# Designing a nanobody against a BTB domain-containing protein

The target, a BTB domain-containing protein from Ictaluridae (possibly a single domain of it): MSSERERTAHMILGGVLNEMRLKEEQCDVVLRVDKVELKAHKIILCSRSPYFRTLFTRGSSSDQMVYTMTNVSPDIMELIIHYIYTQDVQVTTDNVQALLAMADYLLMRDLVRVCSDFLKTSQPGKLLRDLAEHQRSLVQ

The starting nanobody: EVQLVESGGGLVQAGGSLRLFCAASGFNIGFQPIAWLRQAPGKRREWVALILLIDENDYADSVKDRFTISRDNAKNTVSLQMNSLKPEDTAIYFCARFRTLGPGLWGQGTQVTVSS

Here is the predicted structure of the unmutated complex.
Amino acid sequence: MSSERERTAHMILGGVLNEMRLKEEQCDVVLRVDKVELKAHKIILCSRSPYFRTLFTRGSSSDQMVYTMTNVSPDIMELIIHYIYTQDVQVTTDNVQALLAMADYLLMRDLVRVCSDFLKTSQPGKLLRDLAEHQRSLVQ
Amino acid sequence: EVQLVESGGGLVQAGGSLRLFCAASGFNIGFQPIAWLRQAPGKRREWVALILLIDENDYADSVKDRFTISRDNAKNTVSLQMNSLKPEDTAIYFCARFRTLGPGLWGQGTQVTVSS
């Protein structure tokens, strides 16, 4: 009986809780991101993000159920929520900058470390090359 | 219009100091990670420093303990204090903003030349 069994148990629990989230079971909060609504459980979001803990317990209305998240795409917010529930995330050259920026805003130290470690080993030219091509497309 | 503009570059003797500035317009610099990168002639662009909200700024090993990144929210700027400069620090220095939505943002750069 080792930490591998404990890790497996934690992954199963995270998977079950994430399955409940995706089925919208027992959700008590909606994060509105652009025109997408992401339902979740406040206590789970608080468990990994001091930002959400403060937002849900110190706001002028602790009964507020809908929160608008600005300056983030729905797919990045979904990755972060998924990470909160399962402790799993796939960091890529396409998502690392946005993921790091949002993780930092949410005060998620371990996710910021994962992203910054990925960033330090990446070639900046590859990351910036995709951006330059995107901007040229917008000008047309 | 959303912009980053670098300034403060110039010619400096080895062992000297220089302070670079990254000025933001059209957005508040205080809520986003900002990086400094540099590109020496004939070399690939490399990461230099990263400033975060969570108080754990990151630095490339080659500049650690010599460079300090900081943020001034009142002036809407990020700066890079560069001490104990070496000729190998000669490069064009860029600041970049990480974005969660839309294209990222970086400036046109400022030249730093360290003479021996």

The site is mostly helical. The binder's CDR2 loop lies against target Asp104, Arg109 and Val112, CDR3 covers target Gln97 and Leu100, and framework residues gather around target Pro124. Numbering runs sequentially along each chain.

Every structure and outcome here comes from computation, with nothing measured. Each step changes the binder, starting from the baseline, the best design so far.

## Step 1: Phenylalanine in place of Leu52

How does an aromatic ring fare at this CDR2 position?

Prediction: It strongly destabilizes the complex. Leu52 rests against target Asp104 and Val112, whereas the variant has no reliable pose. The ring may be too bulky for that space.

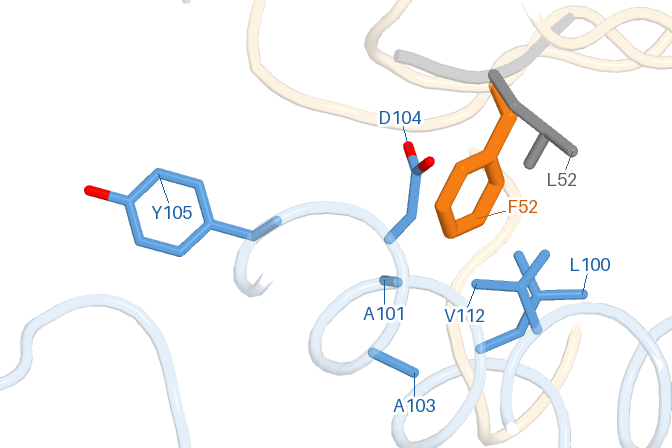
Phenylalanine (orange) in place of Leu52 (gray), overlaid on the baseline pose, with target residues including Asp104 and Val112 in blue. The close-ups each come from a single predicted structure, whose polar contacts are dashed; a bond that most other predictions lack is treated as absent in the text.

## Step 2: Asparagine in place of Phe98

What happens when a CDR3 ring becomes a small amide?

Prediction: The complex is greatly destabilized. Phe98 contacts target Gln97, Leu100 and Leu119. Polar asparagine probably cannot cover those leucines, and the binder's placement becomes uncertain.

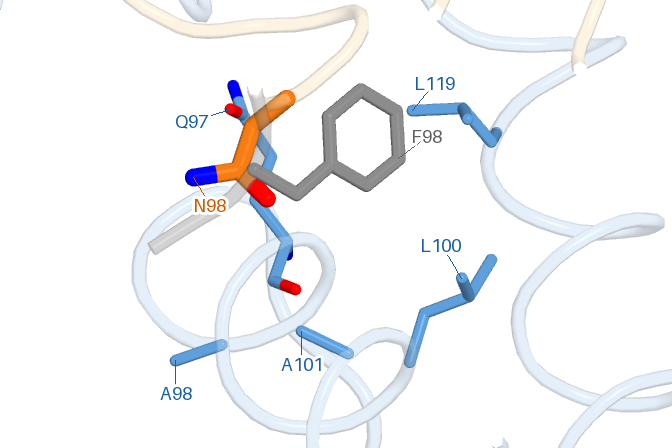
Asparagine in place of Phe98, overlaid near target Gln97, Leu100 and Leu119.

## Step 3: Threonine in place of Gly104

What does adding a side chain late in CDR3 do?

Prediction: It destabilizes the complex severely. Gly104 only grazes target Leu131, so its contacts do not explain why the variant lacks a dependable pose.

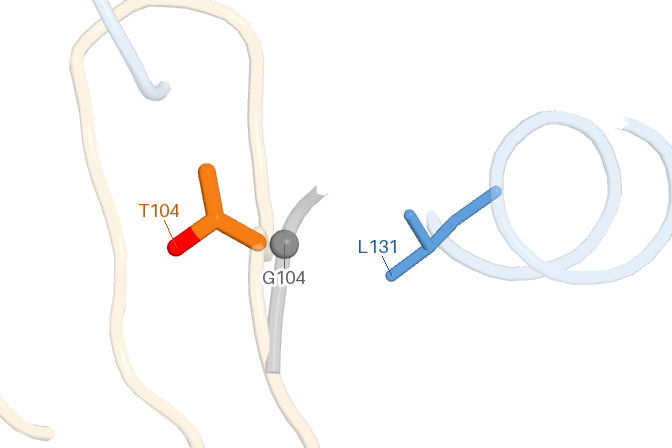
Threonine in place of Gly104, overlaid beside target Leu131.

## Step 4: Tyrosine, tryptophan and lysine in place of Leu50, Leu52 and Leu53

How does CDR2 respond to two aromatic residues and a positive charge?

Prediction: Together they greatly destabilize the complex. Leu50 brushes target Leu100 and Ser116, and Leu52 meets target Asp104 and Val112. Leu53 lies against target Asp104 and Tyr105, its backbone hydrogen-bonded to the aspartate. No convincing arrangement replaces these contacts, and the three effects cannot be separated.

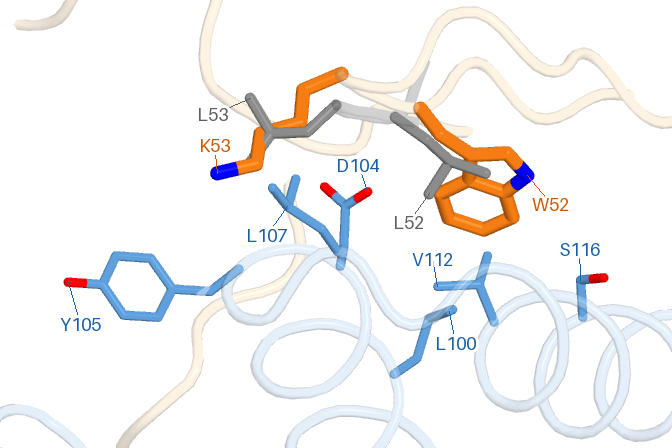
Lysine in place of Leu53 and tryptophan in place of Leu52, with target Asp104, Tyr105 and Val112.

## Step 5: Serine in place of Gly104

What about a small, unbranched side chain here?

Prediction: Serine also destabilizes the complex sharply, leaving its geometry uncertain. Since glycine hardly reaches target Leu131, a plausible reading of both replacements is that CDR3 needs its backbone freedom or minimal size.

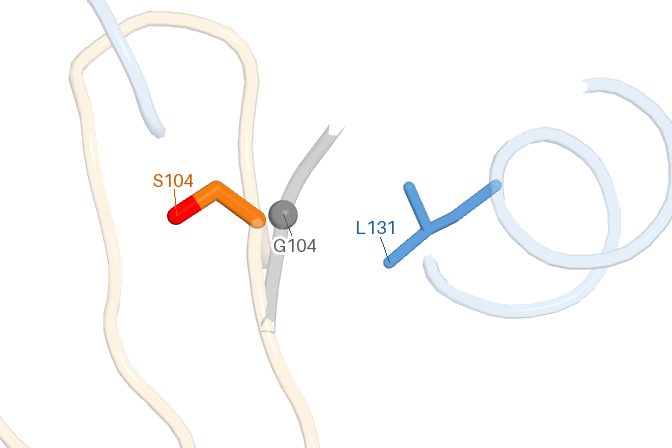
Serine in place of Gly104, overlaid beside target Leu131.

## Step 6: Tryptophan in place of Asp58

What comes of trading a CDR2 acid for a large ring?

Prediction: The change strongly stabilizes the complex and joins the baseline. Asp58 makes a hydrogen bond with target Ser116 and a salt bridge with target Lys120. Tryptophan gives up both but still lies against the lysine, whose long hydrocarbon stem may suit a broad ring. Binder framework residue Trp47 also gains a hydrogen bond to the backbone of target Ser122 and contact with target Leu128, so some benefit may be indirect.

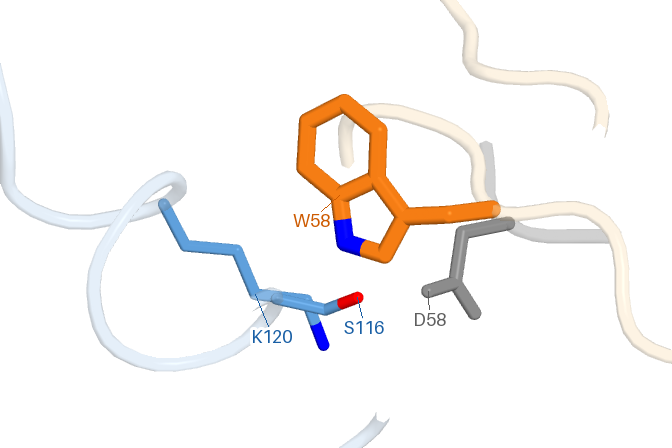
Tryptophan in place of Asp58, with target Ser116 and Lys120.

## Step 7: Tyrosine in place of Glu56

How does a similar trade play out nearby in CDR2?

Prediction: This one heavily destabilizes the complex. Glu56 forms salt bridges with target Arg109 and Arg113, while the variant cannot be placed reliably. Neutral tyrosine presumably leaves those arginines without a countercharge.

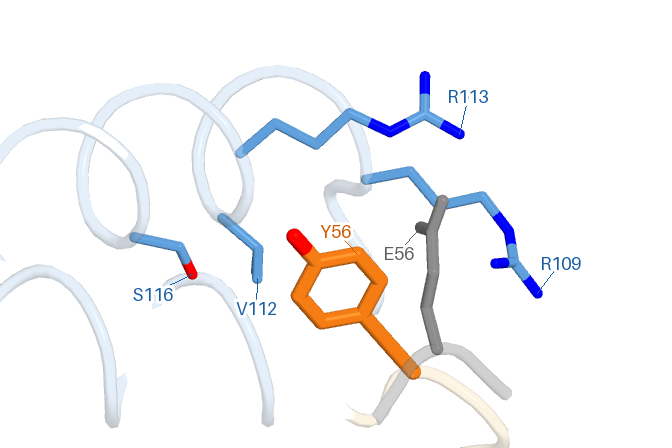
Tyrosine in place of Glu56, overlaid near target Arg109 and Arg113.

## Step 8: Tyrosines in place of Leu53 and Trp58, glutamine in place of Leu101

What do more polar side chains bring to CDR2 and CDR3?

Prediction: The complex is much less stable, with no clear pose. In the baseline, Leu53 touches target Asp104 and Tyr105, Trp58 touches target Lys120, and Leu101 rests on the target loop from Asn71 to Ser73. Disturbed packing at any of these spots could be responsible.

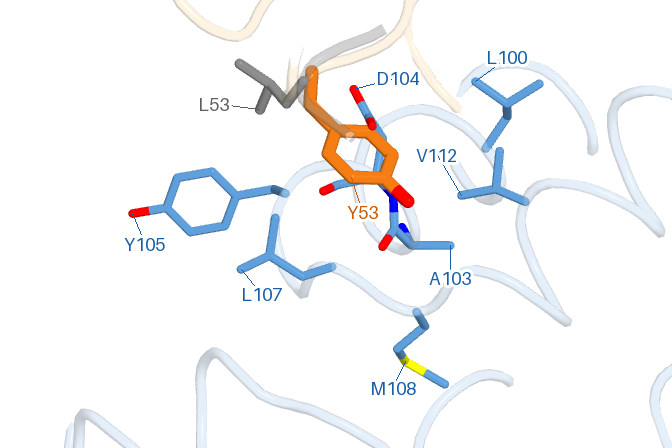
Tyrosine in place of Leu53, overlaid near target Asp104, Tyr105 and Leu107.

## Step 9: Leucine, phenylalanine and lysine in place of Pro33, Leu52 and Arg99

What follows from one change in each CDR?

Prediction: The set strongly destabilizes the complex, and no trustworthy pose emerges. Pro33 and Leu52 both contact target Asp104, while Arg99 hydrogen-bonds with target Asp94, Gln97 and Ala98. Phenylalanine is damaging alone in step 1 and may suffice here, so little can be inferred about the other changes.

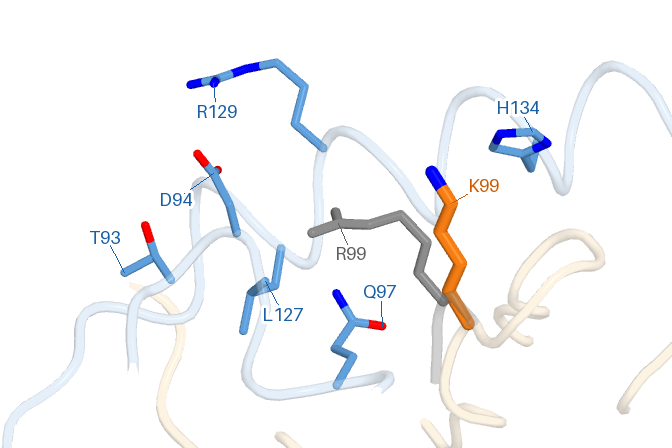
Lysine in place of Arg99, with target Asp94, Gln97 and Arg129.

## Step 10: Tryptophans in place of Asp55 and Pro103, glutamine in place of Leu101

How do two peripheral rings and a CDR3 amide fare together?

Prediction: They destabilize the complex by a wide margin, leaving the binder's position unresolved. Asp55 in CDR2 only skims target Arg109, and Pro103 in CDR3 has no lasting contact. Losing Leu101 from target Asn71, Val72 and Ser73 is a possible cause shared with step 8, but neither step isolates it.

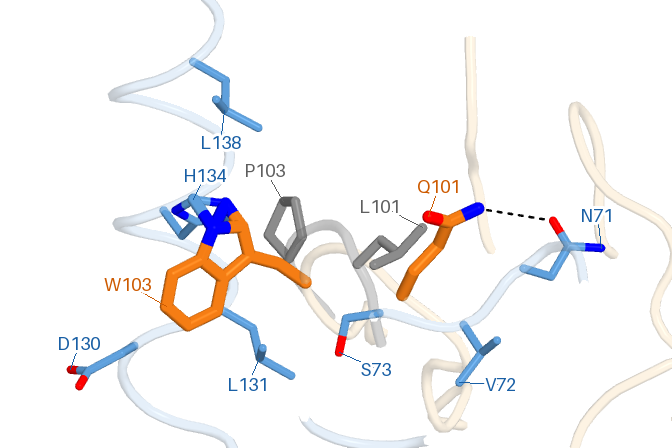
Glutamine in place of Leu101 and tryptophan in place of Pro103, with target Asn71, Ser73, Leu131 and His134.

## Step 11: Tyrosine in place of Leu52

What does a ring bearing a hydroxyl do here?

Prediction: The complex is severely destabilized. Leucine's fit against target Asp104 and Val112 gives way to an uncertain pose. As with phenylalanine, a flat ring seems a poor substitute for a compact, branched side chain.

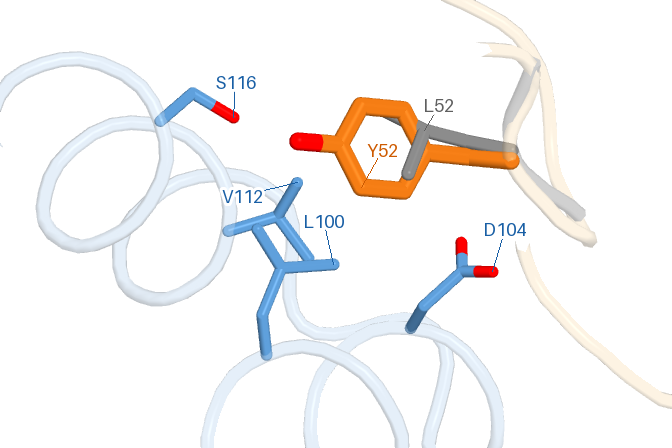
Tyrosine in place of Leu52, overlaid near target Asp104 and Val112.

## Step 12: Aspartate in place of Arg99

What is the effect of reversing this CDR3 charge?

Prediction: It destabilizes the complex, though less drastically. Arg99 hydrogen-bonds to the backbone of target Asp94 and, through its own backbone, to target Gln97 and Ala98. Aspartate loses these bonds and only brushes target Gln97, Ala98 and Ala101. Repulsion from target Asp94 may contribute.

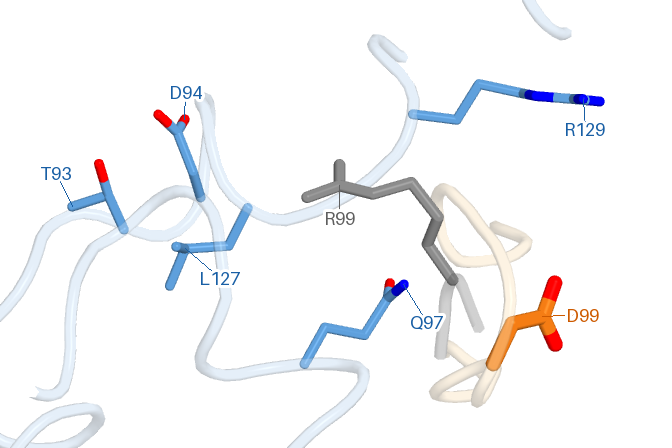
Aspartate in place of Arg99, with target Asp94, Gln97 and Arg129.

## Step 13: Isoleucine in place of Leu53

Does it matter where this CDR2 side chain branches?

Prediction: Stability is essentially unchanged, and the baseline keeps leucine. Isoleucine preserves the backbone hydrogen bond to target Asp104 and the packing against it and target Tyr105. Binder Trp47 loses its hydrogen bond to the backbone of target Leu119, at no evident net cost.

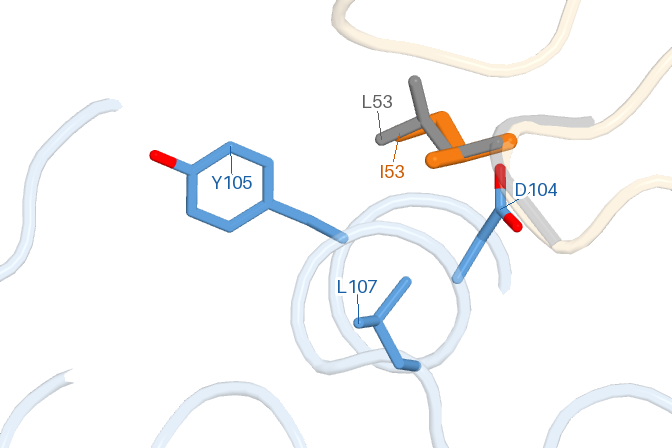
Isoleucine in place of Leu53, with target Asp104, Tyr105 and Leu107.

## Step 14: Threonine in place of Pro33

How does CDR1 respond to a more flexible, polar residue?

Prediction: The change greatly destabilizes the complex. Pro33 sits against target Ala101 and Asp104, whereas the variant finds no well-defined position. Proline may provide both a close fit and a restraint on the loop's shape.

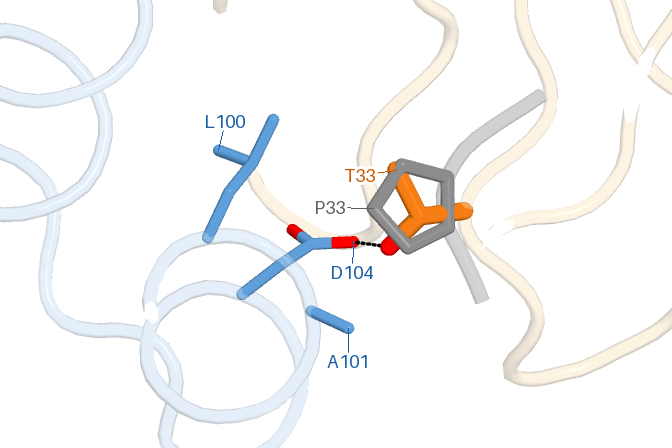
Threonine in place of Pro33, with target Leu100, Ala101 and Asp104.

## Step 15: Methionine in place of Phe98

What if this position stays hydrophobic without a ring?

Prediction: The complex is again strongly destabilized, its pose in doubt. Taken with asparagine, this suggests that target Gln97, Leu100 and Leu119 favor phenylalanine's broad, rigid shape, and that hydrophobicity alone is insufficient.

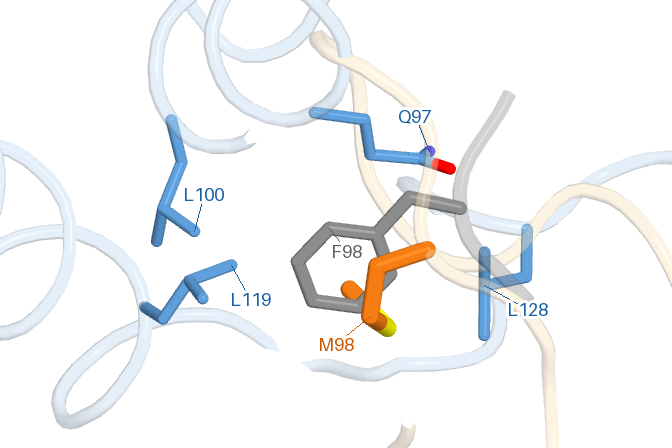
Methionine in place of Phe98, overlaid near target Gln97, Leu100 and Leu119.

## Step 16: Lysine in place of Leu52

How does a positive charge fare in this part of CDR2?

Prediction: It sharply destabilizes the complex. Lysine could in principle pair with target Asp104, yet no credible pose results. Leucine also touches target Val112, and burying a charge beside that nonpolar residue is probably costly.

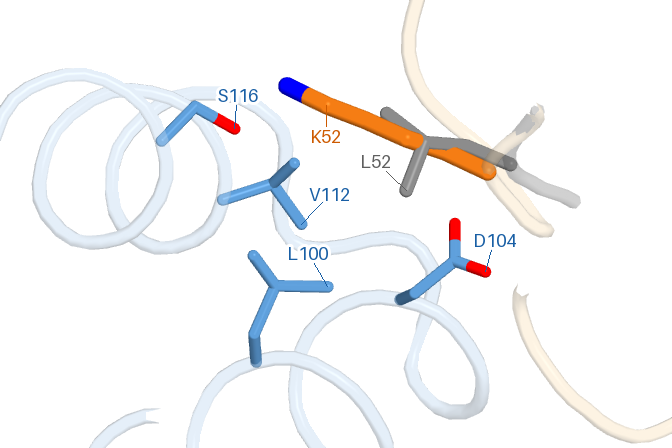
Lysine in place of Leu52, overlaid near target Asp104 and Val112.

## Step 17: Isoleucine, valine and lysine in place of Leu53, Arg99 and Pro103

What happens when a conservative CDR2 change accompanies moving a positive charge along CDR3?

Prediction: The combination stabilizes the complex, and all three changes join the baseline. Ile53 keeps its backbone hydrogen bond and packing with target Asp104 but loses target Tyr105. Val99 retains the backbone hydrogen bond to target Gln97 while giving up the bonds to target Asp94 and Ala98. Lys103 lies against target Arg129, where proline has no steady contact. Both are positive, so the contact likely involves their hydrocarbon stems.

Isoleucine alone is neutral in step 13, which points toward the CDR3 pair, though neither member can be credited individually.

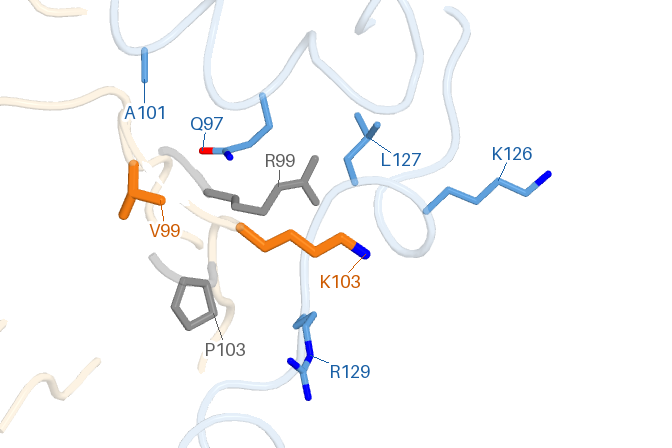
Valine in place of Arg99 and lysine in place of Pro103, with the old binder overlaid on the new pose near target Gln97 and Arg129.

## Step 18: Proline in place of Leu52

What does constraining the CDR2 backbone do?

Prediction: It destabilizes the complex greatly, so leucine stays. The packing against target Asp104 and Val112 has no reliable counterpart in the variant. Proline is nonpolar but lacks leucine's reach and may distort the loop.

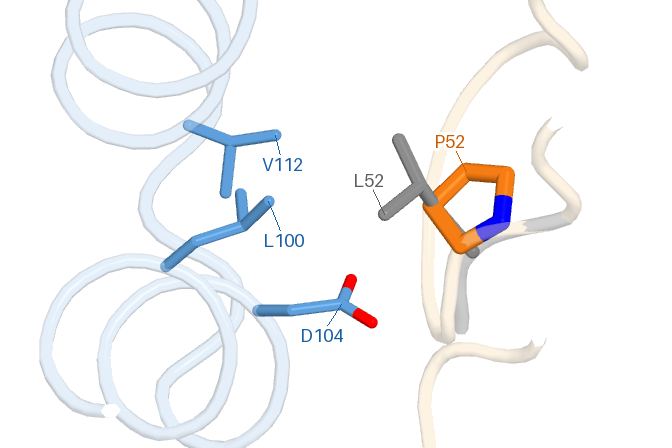
Proline in place of Leu52, overlaid near target Leu100, Asp104 and Val112.

## The resulting design

The best design overall comes from step 17: EVQLVESGGGLVQAGGSLRLFCAASGFNIGFQPIAWLRQAPGKRREWVALILIIDENWYADSVKDRFTISRDNAKNTVSLQMNSLKPEDTAIYFCARFVTLGKGLWGQGTQVTVSS

It carries Ile53, Trp58, Val99 and Lys103, and is predicted to form a far more stable complex than the starting nanobody, with a confidently modelled interface.

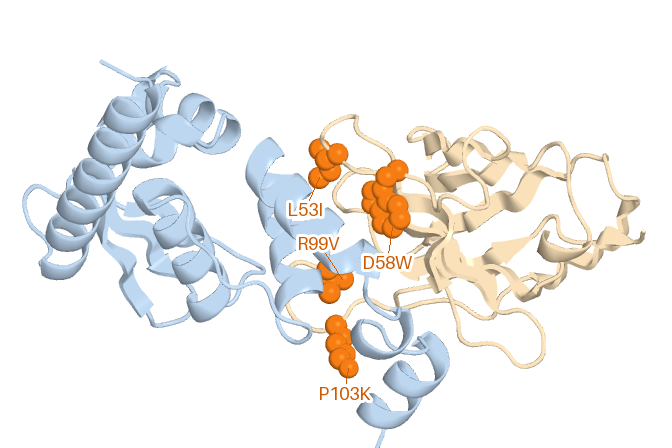
The whole final complex, with the target pale blue, the binder pale orange and side chains that differ from the start as orange spheres.

## What this target wants from a binder

The predictions favor closely fitting nonpolar side chains at the center: binder Pro33 against target Ala101 and Asp104, Leu52 against target Asp104 and Val112, and Phe98 against target Leu100 and Leu119. In CDR2, they also favor glutamate at 56 facing target Arg109 and Arg113, and tryptophan at 58 against target Leu119 and Lys120. Binder position 53 accepts leucine or isoleucine, and Val99 and Lys103 are favored together alongside Ile53.

The binder's framework extends the modelled interface, with Trp47 against target Pro124 and Trp106 against target Leu128 and Arg129, although no step tests either.

On the binder, the predictions argue against aromatic residues, lysine or proline at 52, asparagine or methionine at 98, threonine at 33, tyrosine at 56 and aspartate at 99. They also favor keeping binder Gly104, whose backbone hydrogen-bonds with that of target Arg129 in the final model.